Substitutions in a minibinder against a Bacteroidota alpha/beta hydrolase fold protein

This site on an alpha/beta hydrolase fold family protein from Bacteroidota poses a problem of mixed chemistry. Methionines and aromatic rings lie among charged and polar groups, so a binder must cover greasy surface while finding partners for the polar atoms it buries. All structures and binding changes described here come from computation, not laboratory measurement.

Target sequence: MKNFKTICCLFAFLASVQLTAQNSFKVDVYGEGQPILLLPGFSSTANVYAEMIPTLAKNYQIHAFTFAGFGDVTPIQTQWLETIKKDLEAYIIKNELKNLTILGHSMGGTLGLWLASEDKNINKLILIDALPAMGALMFPDYDSDAIQYDSPYNKQLLSMSETDFEAMAHQMAKNMSIDPEGQKKIAVDMLKADRKTYVYGYTDLLKLDLRQKLSNIDIPVYILAANLPYGKEAAEKNYKNQYKNLKDYTLNFAENSMHFIMYDQPEWLNDQIKIALDTNE

Starting binder, 94 residues: SEEEFRRLQQEIVFFALALQQFGVKGSPEDQRAFDAFMERAARAADEGREPQFSYAELQELLRILREALKYRPMSLSAKFMLRRLERALDELAR

Here is the predicted structure of the unmutated complex.
Amino acid sequence: MKNFKTICCLFAFLASVQLTAQNSFKVDVYGEGQPILLLPGFSSTANVYAEMIPTLAKNYQIHAFTFAGFGDVTPIQTQWLETIKKDLEAYIIKNELKNLTILGHSMGGTLGLWLASEDKNINKLILIDALPAMGALMFPDYDSDAIQYDSPYNKQLLSMSETDFEAMAHQMAKNMSIDPEGQKKIAVDMLKADRKTYVYGYTDLLKLDLRQKLSNIDIPVYILAANLPYGKEAAEKNYKNQYKNLKDYTLNFAENSMHFIMYDQPEWLNDQIKIALDTNE
Amino acid sequence: SEEEFRRLQQEIVFFALALQQFGVKGSPEDQRAFDAFMERAARAADEGREPQFSYAELQELLRILREALKYRPMSLSAKFMLRRLERALDELAR
Repeated sequence: MKNFKTICCLFAFLASVQLTAQNSFKVDVYGEGQPILLLPGFSSTANVYAEMIPTLAKNYQIHAFTFAGFGDVTPIQTQWLETIKKDLEAYIIKNELKNLTILGHSMGGTLGLWLASEDKNINKLILIDALPAMGALMFPDYDSDAIQYDSPYNKQLLSMSETDFEAMAHQMAKNMSIDPEGQKKIAVDMLKADRKTYVYGYTDLLKLDLRQKLSNIDIPVYILAANLPYGKEAAEKNYKNQYKNLKDYTLNFAENSMHFIMYDQPEWLNDQIKIALDTNE
Repeated sequence: SEEEFRRLQQEIVFFALALQQFGVKGSPEDQRAFDAFMERAARAADEGREPQFSYAELQELLRILREALKYRPMSLSAKFMLRRLERALDELAR
């Protein structure tokens, strides 16, 4: 009887430590040198960067992320996007990352903007088709504080059968890449996503509006944008409006690319990233 | 086919629900109709079933969203999706 109480106390202590330790992302590290964080978009994994990593790792220390609930990374319980942002700040400090570049696609670029608006340890942003306010893609004047977790839209997504979710994922992928193989990769990533993370994490993203915080960013920002499906002229107008409070940035458009430029125009993208990395401010 | 119609209905309803999150504006009559459509969709979800709308009801829902452009600018991406859905519904009628 005394041995059971001792064993139970030790087991309870170990379980308590595990319950307080959360990993909001997985990181794969490649190469050595000046650090670059590769932040993927919503539902994507570090594999979205797989083709560029060998080249970048020749001269840089690459930190490739996959966020909780996506790929094989265990979901977290609450405040998904805020927890990721806080853990990224801690990661930068803990690893003493200096002369840091953040390269972010979509939500990963939005996270980069958020970090740079509050953190002085970041030296450069390279953004792949990323916006400070994703919700403004529907209505430029949207109120991010009015977005609710408990919505009919979210209820439908949570209740959707796996068959219907798969059909939706493939249809969405057709509007995100012109490359059939890219479309398959996008849909696979969406289907692997934890459903609650997919639904409530996207709500977190819609509630984030950084347009007014852009004035706090004093570092160079290089924006690489898709020209499809709207065409360059319309896309440029939207980008300039969203970024109007950003002090210093460049904006370059891919030709014949949708949202996933790394799948649609990989050679152009790699060339633009190299130019941005080689440019000294 | 009936499955193609069901899939398109789901896409139209999701698009409308996505826009609802941001507030769809229109005439008082159109807002009441829109709210009724969305309440039917929400009620079906609460009961674990798909909403069922007729072709004519889906046409009316898309018309309301089109008219909403007069009251509040939609982004280019929202307008593009609306046009795609309108075209897809018309093609199924053939």

Each candidate makes one substitution in the template, the best binder so far, and is judged against it.

1. Q: Binder Gln10, in helix 1, hydrogen-bonds to target Asp164. What does Q10K do? A: Predicted binding is essentially unchanged. Lys10 forms a salt bridge with Asp164 while binder Arg6 loses its own, suggesting an even trade. The template stays.

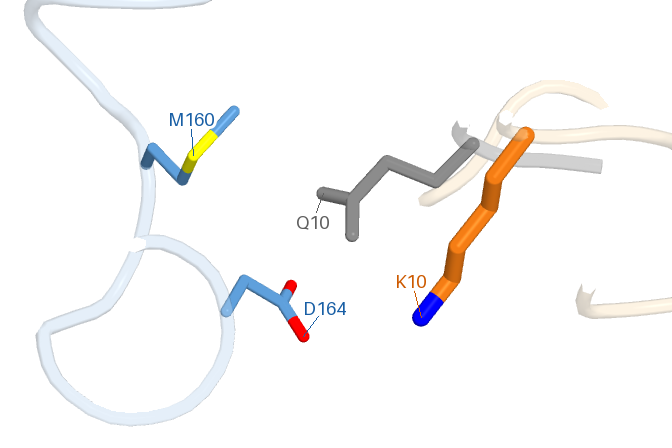
Q10K beside target Met160 and Asp164, with the old side chain gray, the new one orange and target residues blue. The close-ups each come from a single predicted structure, whose polar contacts are dashed; the text goes by what most predictions agree on, which may be fewer bonds.

2. Q: Binder Ser75, in a loop, rests against target Leu137 and Met138 and hydrogen-bonds to both backbones. How does S75G fare? A: It is expected to enhance affinity greatly and becomes the template. Gly75 keeps the backbone bond to Met138. Binder Leu76 and Ser77 gain backbone-to-backbone bonds with Leu137, and Leu76 reaches target Asn238, although Ser77 gives up its earlier bond to Leu137 and its contact with target Tyr230. Removing the side chain probably lets the two backbones pair more closely.

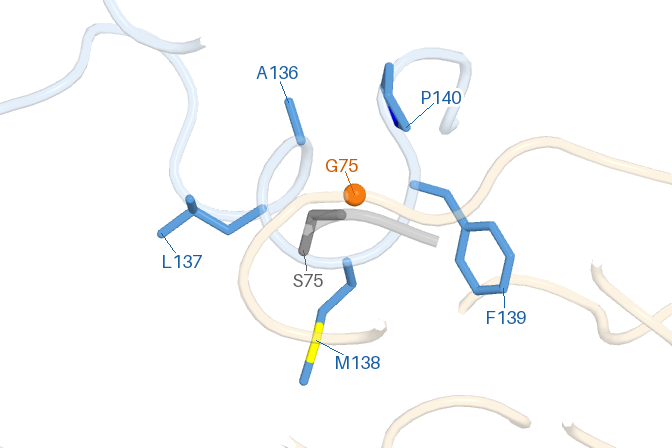
S75G beside target Leu137, Met138 and Phe139.

3. Q: Binder Glu50, in a loop, places its negative charge near target Asp164. What follows from E50H? A: The candidate is level by the score and is not kept. His50 hydrogen-bonds to Asp164, but binder Arg7 loses its salt bridge there, which may cancel any relief from repulsion.

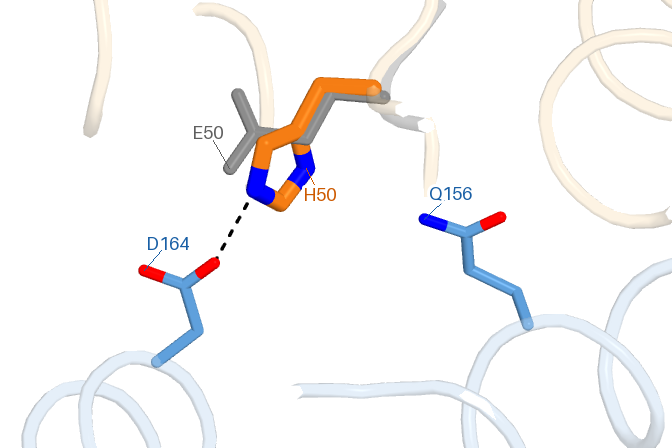
E50H with target Gln156 and Asp164.

4. Q: Binder Phe14, in helix 1, lies against target Tyr153, Gln156 and Met160. Does F14Y change anything? A: It performs much like the template in silico, so phenylalanine stays. Tyr14 keeps Gln156 and Met160 but loses Tyr153, while the backbone of binder Ala41 gains a hydrogen bond to Gln156. The hydroxyl seems to rearrange contacts without net benefit.

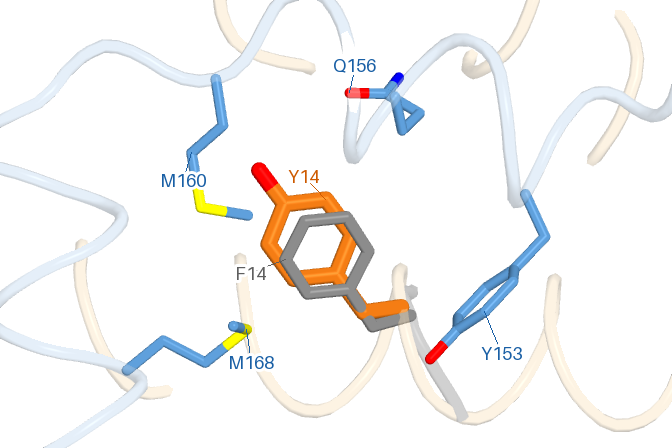
F14Y among target Tyr153, Gln156, Met160 and Met168.

5. Q: Q10R replaces the binder glutamine that hydrogen-bonds to target Asp164. How does arginine compare? A: No real change in affinity is predicted, and Gln10 remains. Arg10 makes a salt bridge to Asp164 as binder Arg6 and Arg7 lose theirs. As with lysine, the positive charges appear to compete for one carboxylate.

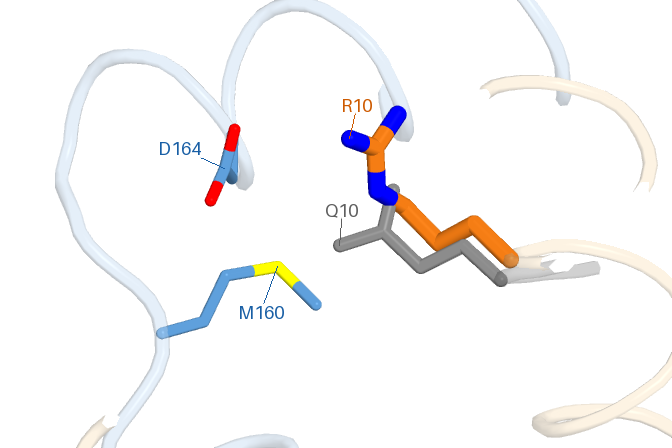
Q10R with target Met160 and Asp164.

6. Q: Binder Arg7, in helix 1, forms a salt bridge with target Asp164. What happens with R7S? A: Predicted binding holds steady, and the template stands. Ser7 has no lasting target contact, and the bridge from binder Asp46 to target Lys155 also disappears. These ion pairs may be worth little, as is common when water competes for the charges.

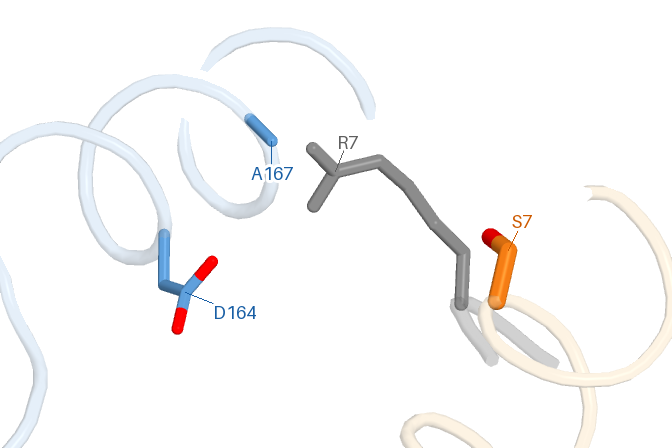
R7S near target Asp164 and Ala167.

7. Q: Binder Glu11, in helix 1, only grazes target Gln171. What is the effect of E11Q? A: The two designs are comparable by the score, so Glu11 stays. Gln11 makes the same glancing contact, and binder Arg84 gains a hydrogen bond to target Asn175. Charge at this position seems unimportant.

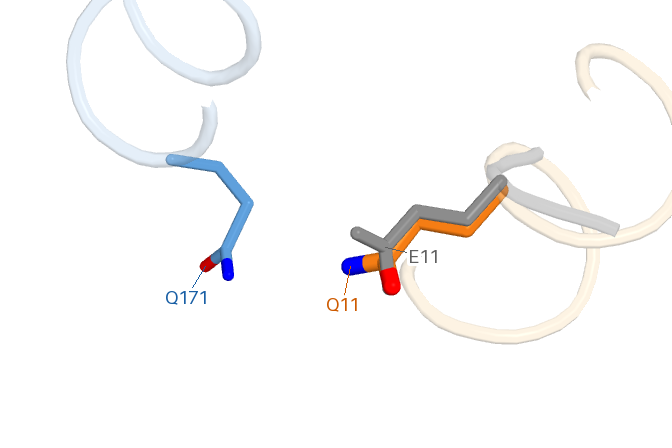
E11Q beside target Gln171.

8. Q: Binder Ala78, in helix 4, touches target Met138 and shares a backbone hydrogen bond with target Leu137. How does A78R perform? A: It is predicted to impair binding severely and is dropped. Arg78 still touches Met138, but binder residues 76, 77 and 78 all lose their backbone bonds to Leu137, and Leu76 leaves target Asn238. The long side chain probably pries the backbones apart, outweighing new contacts such as binder Ser77 with target Tyr230.

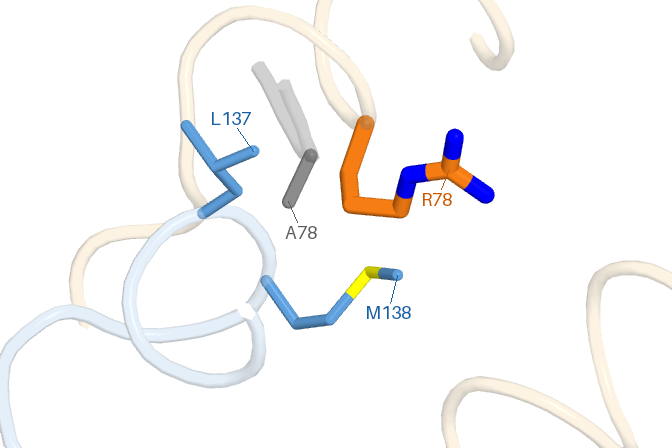
A78R beside target Leu137 and Met138.

9. Q: Binder Gly75 pairs its loop backbone with that of target Met138. What does G75V bring? A: Predicted binding is far weaker, so glycine is retained. Val75 presses against target Met138 and Phe139 but lacks the backbone bond. Binder Ala78 also loses its bond to target Leu137, and binder Met74 leaves Phe139. With serine and valine both well behind glycine, this spot likely needs either minimal bulk or glycine's backbone freedom.

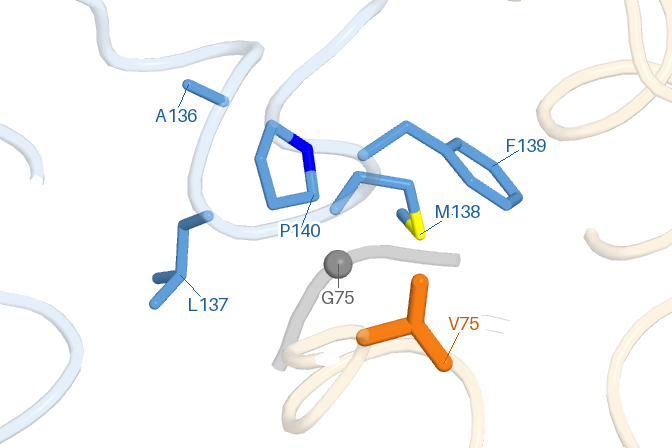
G75V with target Leu137, Met138 and Phe139.

10. Q: E50G removes the binder loop carboxylate that sits near target Asp164. What is the result? A: The substitution is neutral in silico and is not carried forward. Gly50 makes no stable target contact, binder Arg6 and Arg7 lose their bridges to Asp164, and binder Ala42 leaves target Pro152. Together with E50H, this suggests that removing the like charge offers little overall.

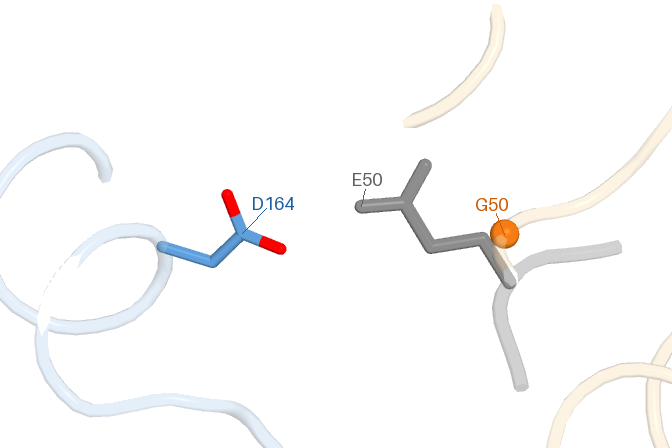
E50G with target Asp164.

11. Q: Binder Met74, in a loop, leans on target Phe139. How does M74I compare? A: Expected affinity is about the same, and Met74 stays. Ile74 only brushes target Met138, Phe139 and Pro140. Binder Leu69 now meets Phe139, perhaps making up for the lost packing.

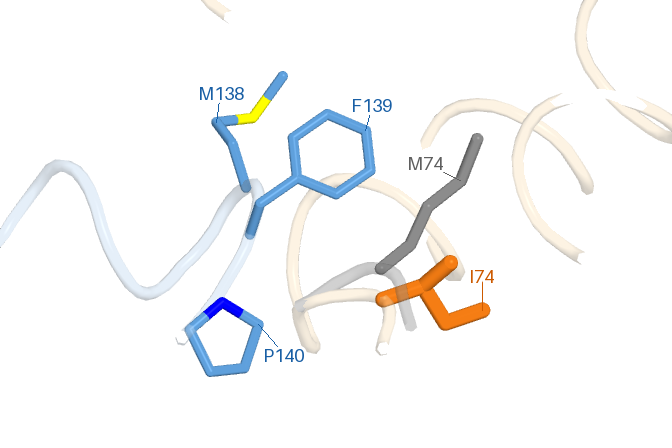
M74I near target Met138, Phe139 and Pro140.

12. Q: E11N puts a shorter, neutral side chain where binder Glu11 skims target Gln171. Does the prediction move? A: Hardly at all, and the template is unchanged. Asn11 has no persistent target partner. Binder Arg84 gains a hydrogen bond to target Asn175, while binder Arg6 and Arg7 release target Asp164 and binder Leu17 leaves target Pro152. Position 11 again looks peripheral.

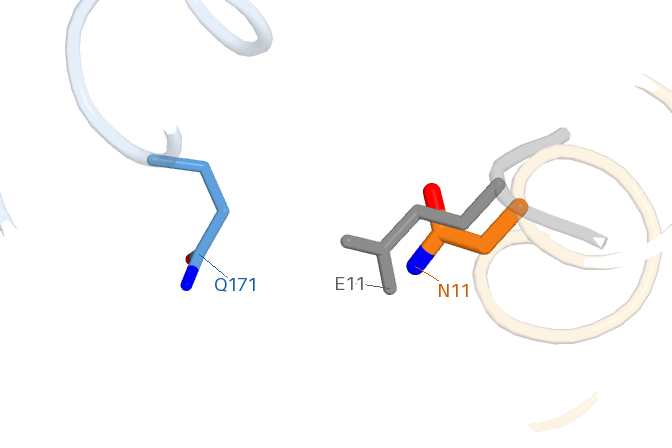
E11N with target Gln171.

13. Q: Binder Arg6, in helix 1, makes a salt bridge with target Asp164. What about R6Y? A: It is neither superior nor inferior by the score, so Arg6 remains. Tyr6 hydrogen-bonds to Asp164, binder Glu11 settles against target Gln171, and binder Asp46 loses its bridge to target Lys155. A neutral donor apparently serves as well as a charged one here.

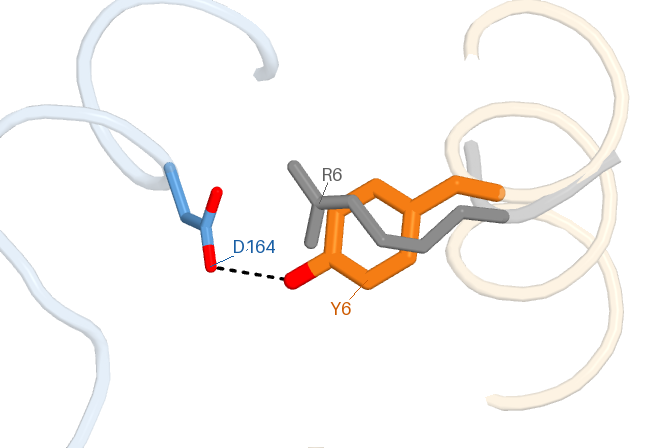
R6Y beside target Asp164.

14. Q: F14T replaces the binder's helix 1 ring that contacts target Tyr153, Gln156 and Met160. How does this candidate fare? A: It outperforms the template in silico and takes its place. Thr14 keeps Tyr153, gives up Met160 and hydrogen-bonds to Gln156, while binder Gln10 gains packing against target Asp164. A smaller side chain may let the helix sit more comfortably on the target.

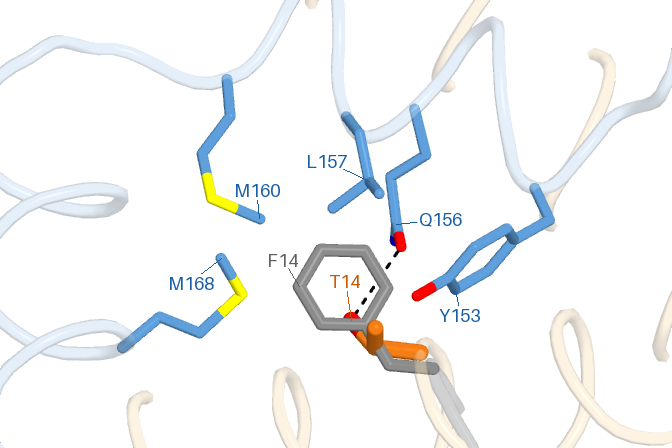
F14T among target Tyr153, Gln156, Leu157 and Met160.

15. Q: Binder Thr14 touches target Tyr153 and hydrogen-bonds to target Gln156. What does T14L do? A: Predicted binding is similar, and threonine stays. Leu14 nestles against target Tyr153, Gln156 and Leu157 without the hydrogen bond. Since leucine matches threonine while tyrosine only matches phenylalanine, the advantage may come from shedding the aromatic ring more than from that bond.

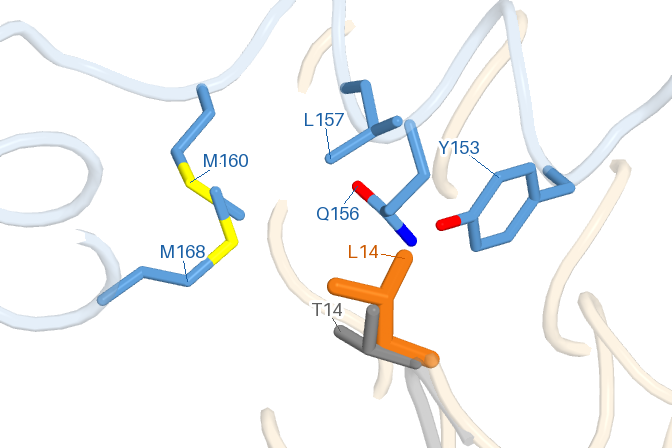
T14L among target Tyr153, Gln156, Leu157 and Met160.

The best design is candidate 14, carrying S75G and F14T. Its predicted binding is far stronger than that of the starting binder, and its interface is modelled with confidence.

Final sequence: SEEEFRRLQQEIVTFALALQQFGVKGSPEDQRAFDAFMERAARAADEGREPQFSYAELQELLRILREALKYRPMGLSAKFMLRRLERALDELAR

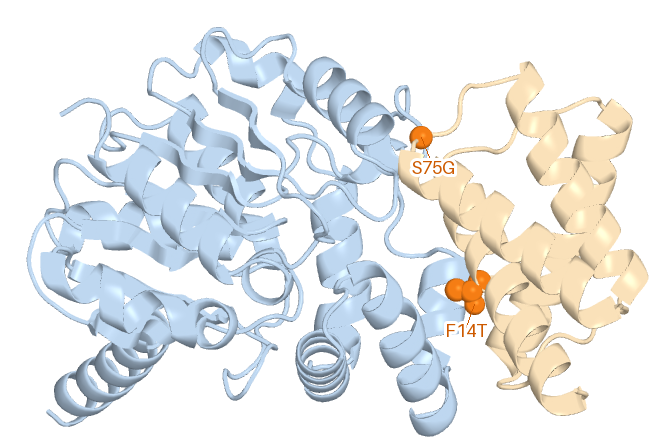
The whole final complex, with the target pale blue, the binder pale orange and the S75G and F14T substitutions as orange spheres.

Above all, the predictions favor close backbone pairing between binder residues 75 to 78 and target Leu137 and Met138. That means glycine at 75 rather than serine or valine, and a small residue such as alanine at 78 rather than arginine. At binder position 14, facing target Tyr153 and Gln156, they favor threonine or leucine over an aromatic ring.

The modelled interface also rests on hydrophobic side chains whose alternatives are untested: binder Leu17 and Ala18 against target Tyr153, and binder Leu19 and Phe22 against target Met138 and Phe139. Binder positions 6, 7, 10, 11, 50 and 74 tolerate the substitutions tried, and extra positive charge around target Asp164 brings no predicted gain. The main thing to avoid is side-chain bulk where the two backbones meet.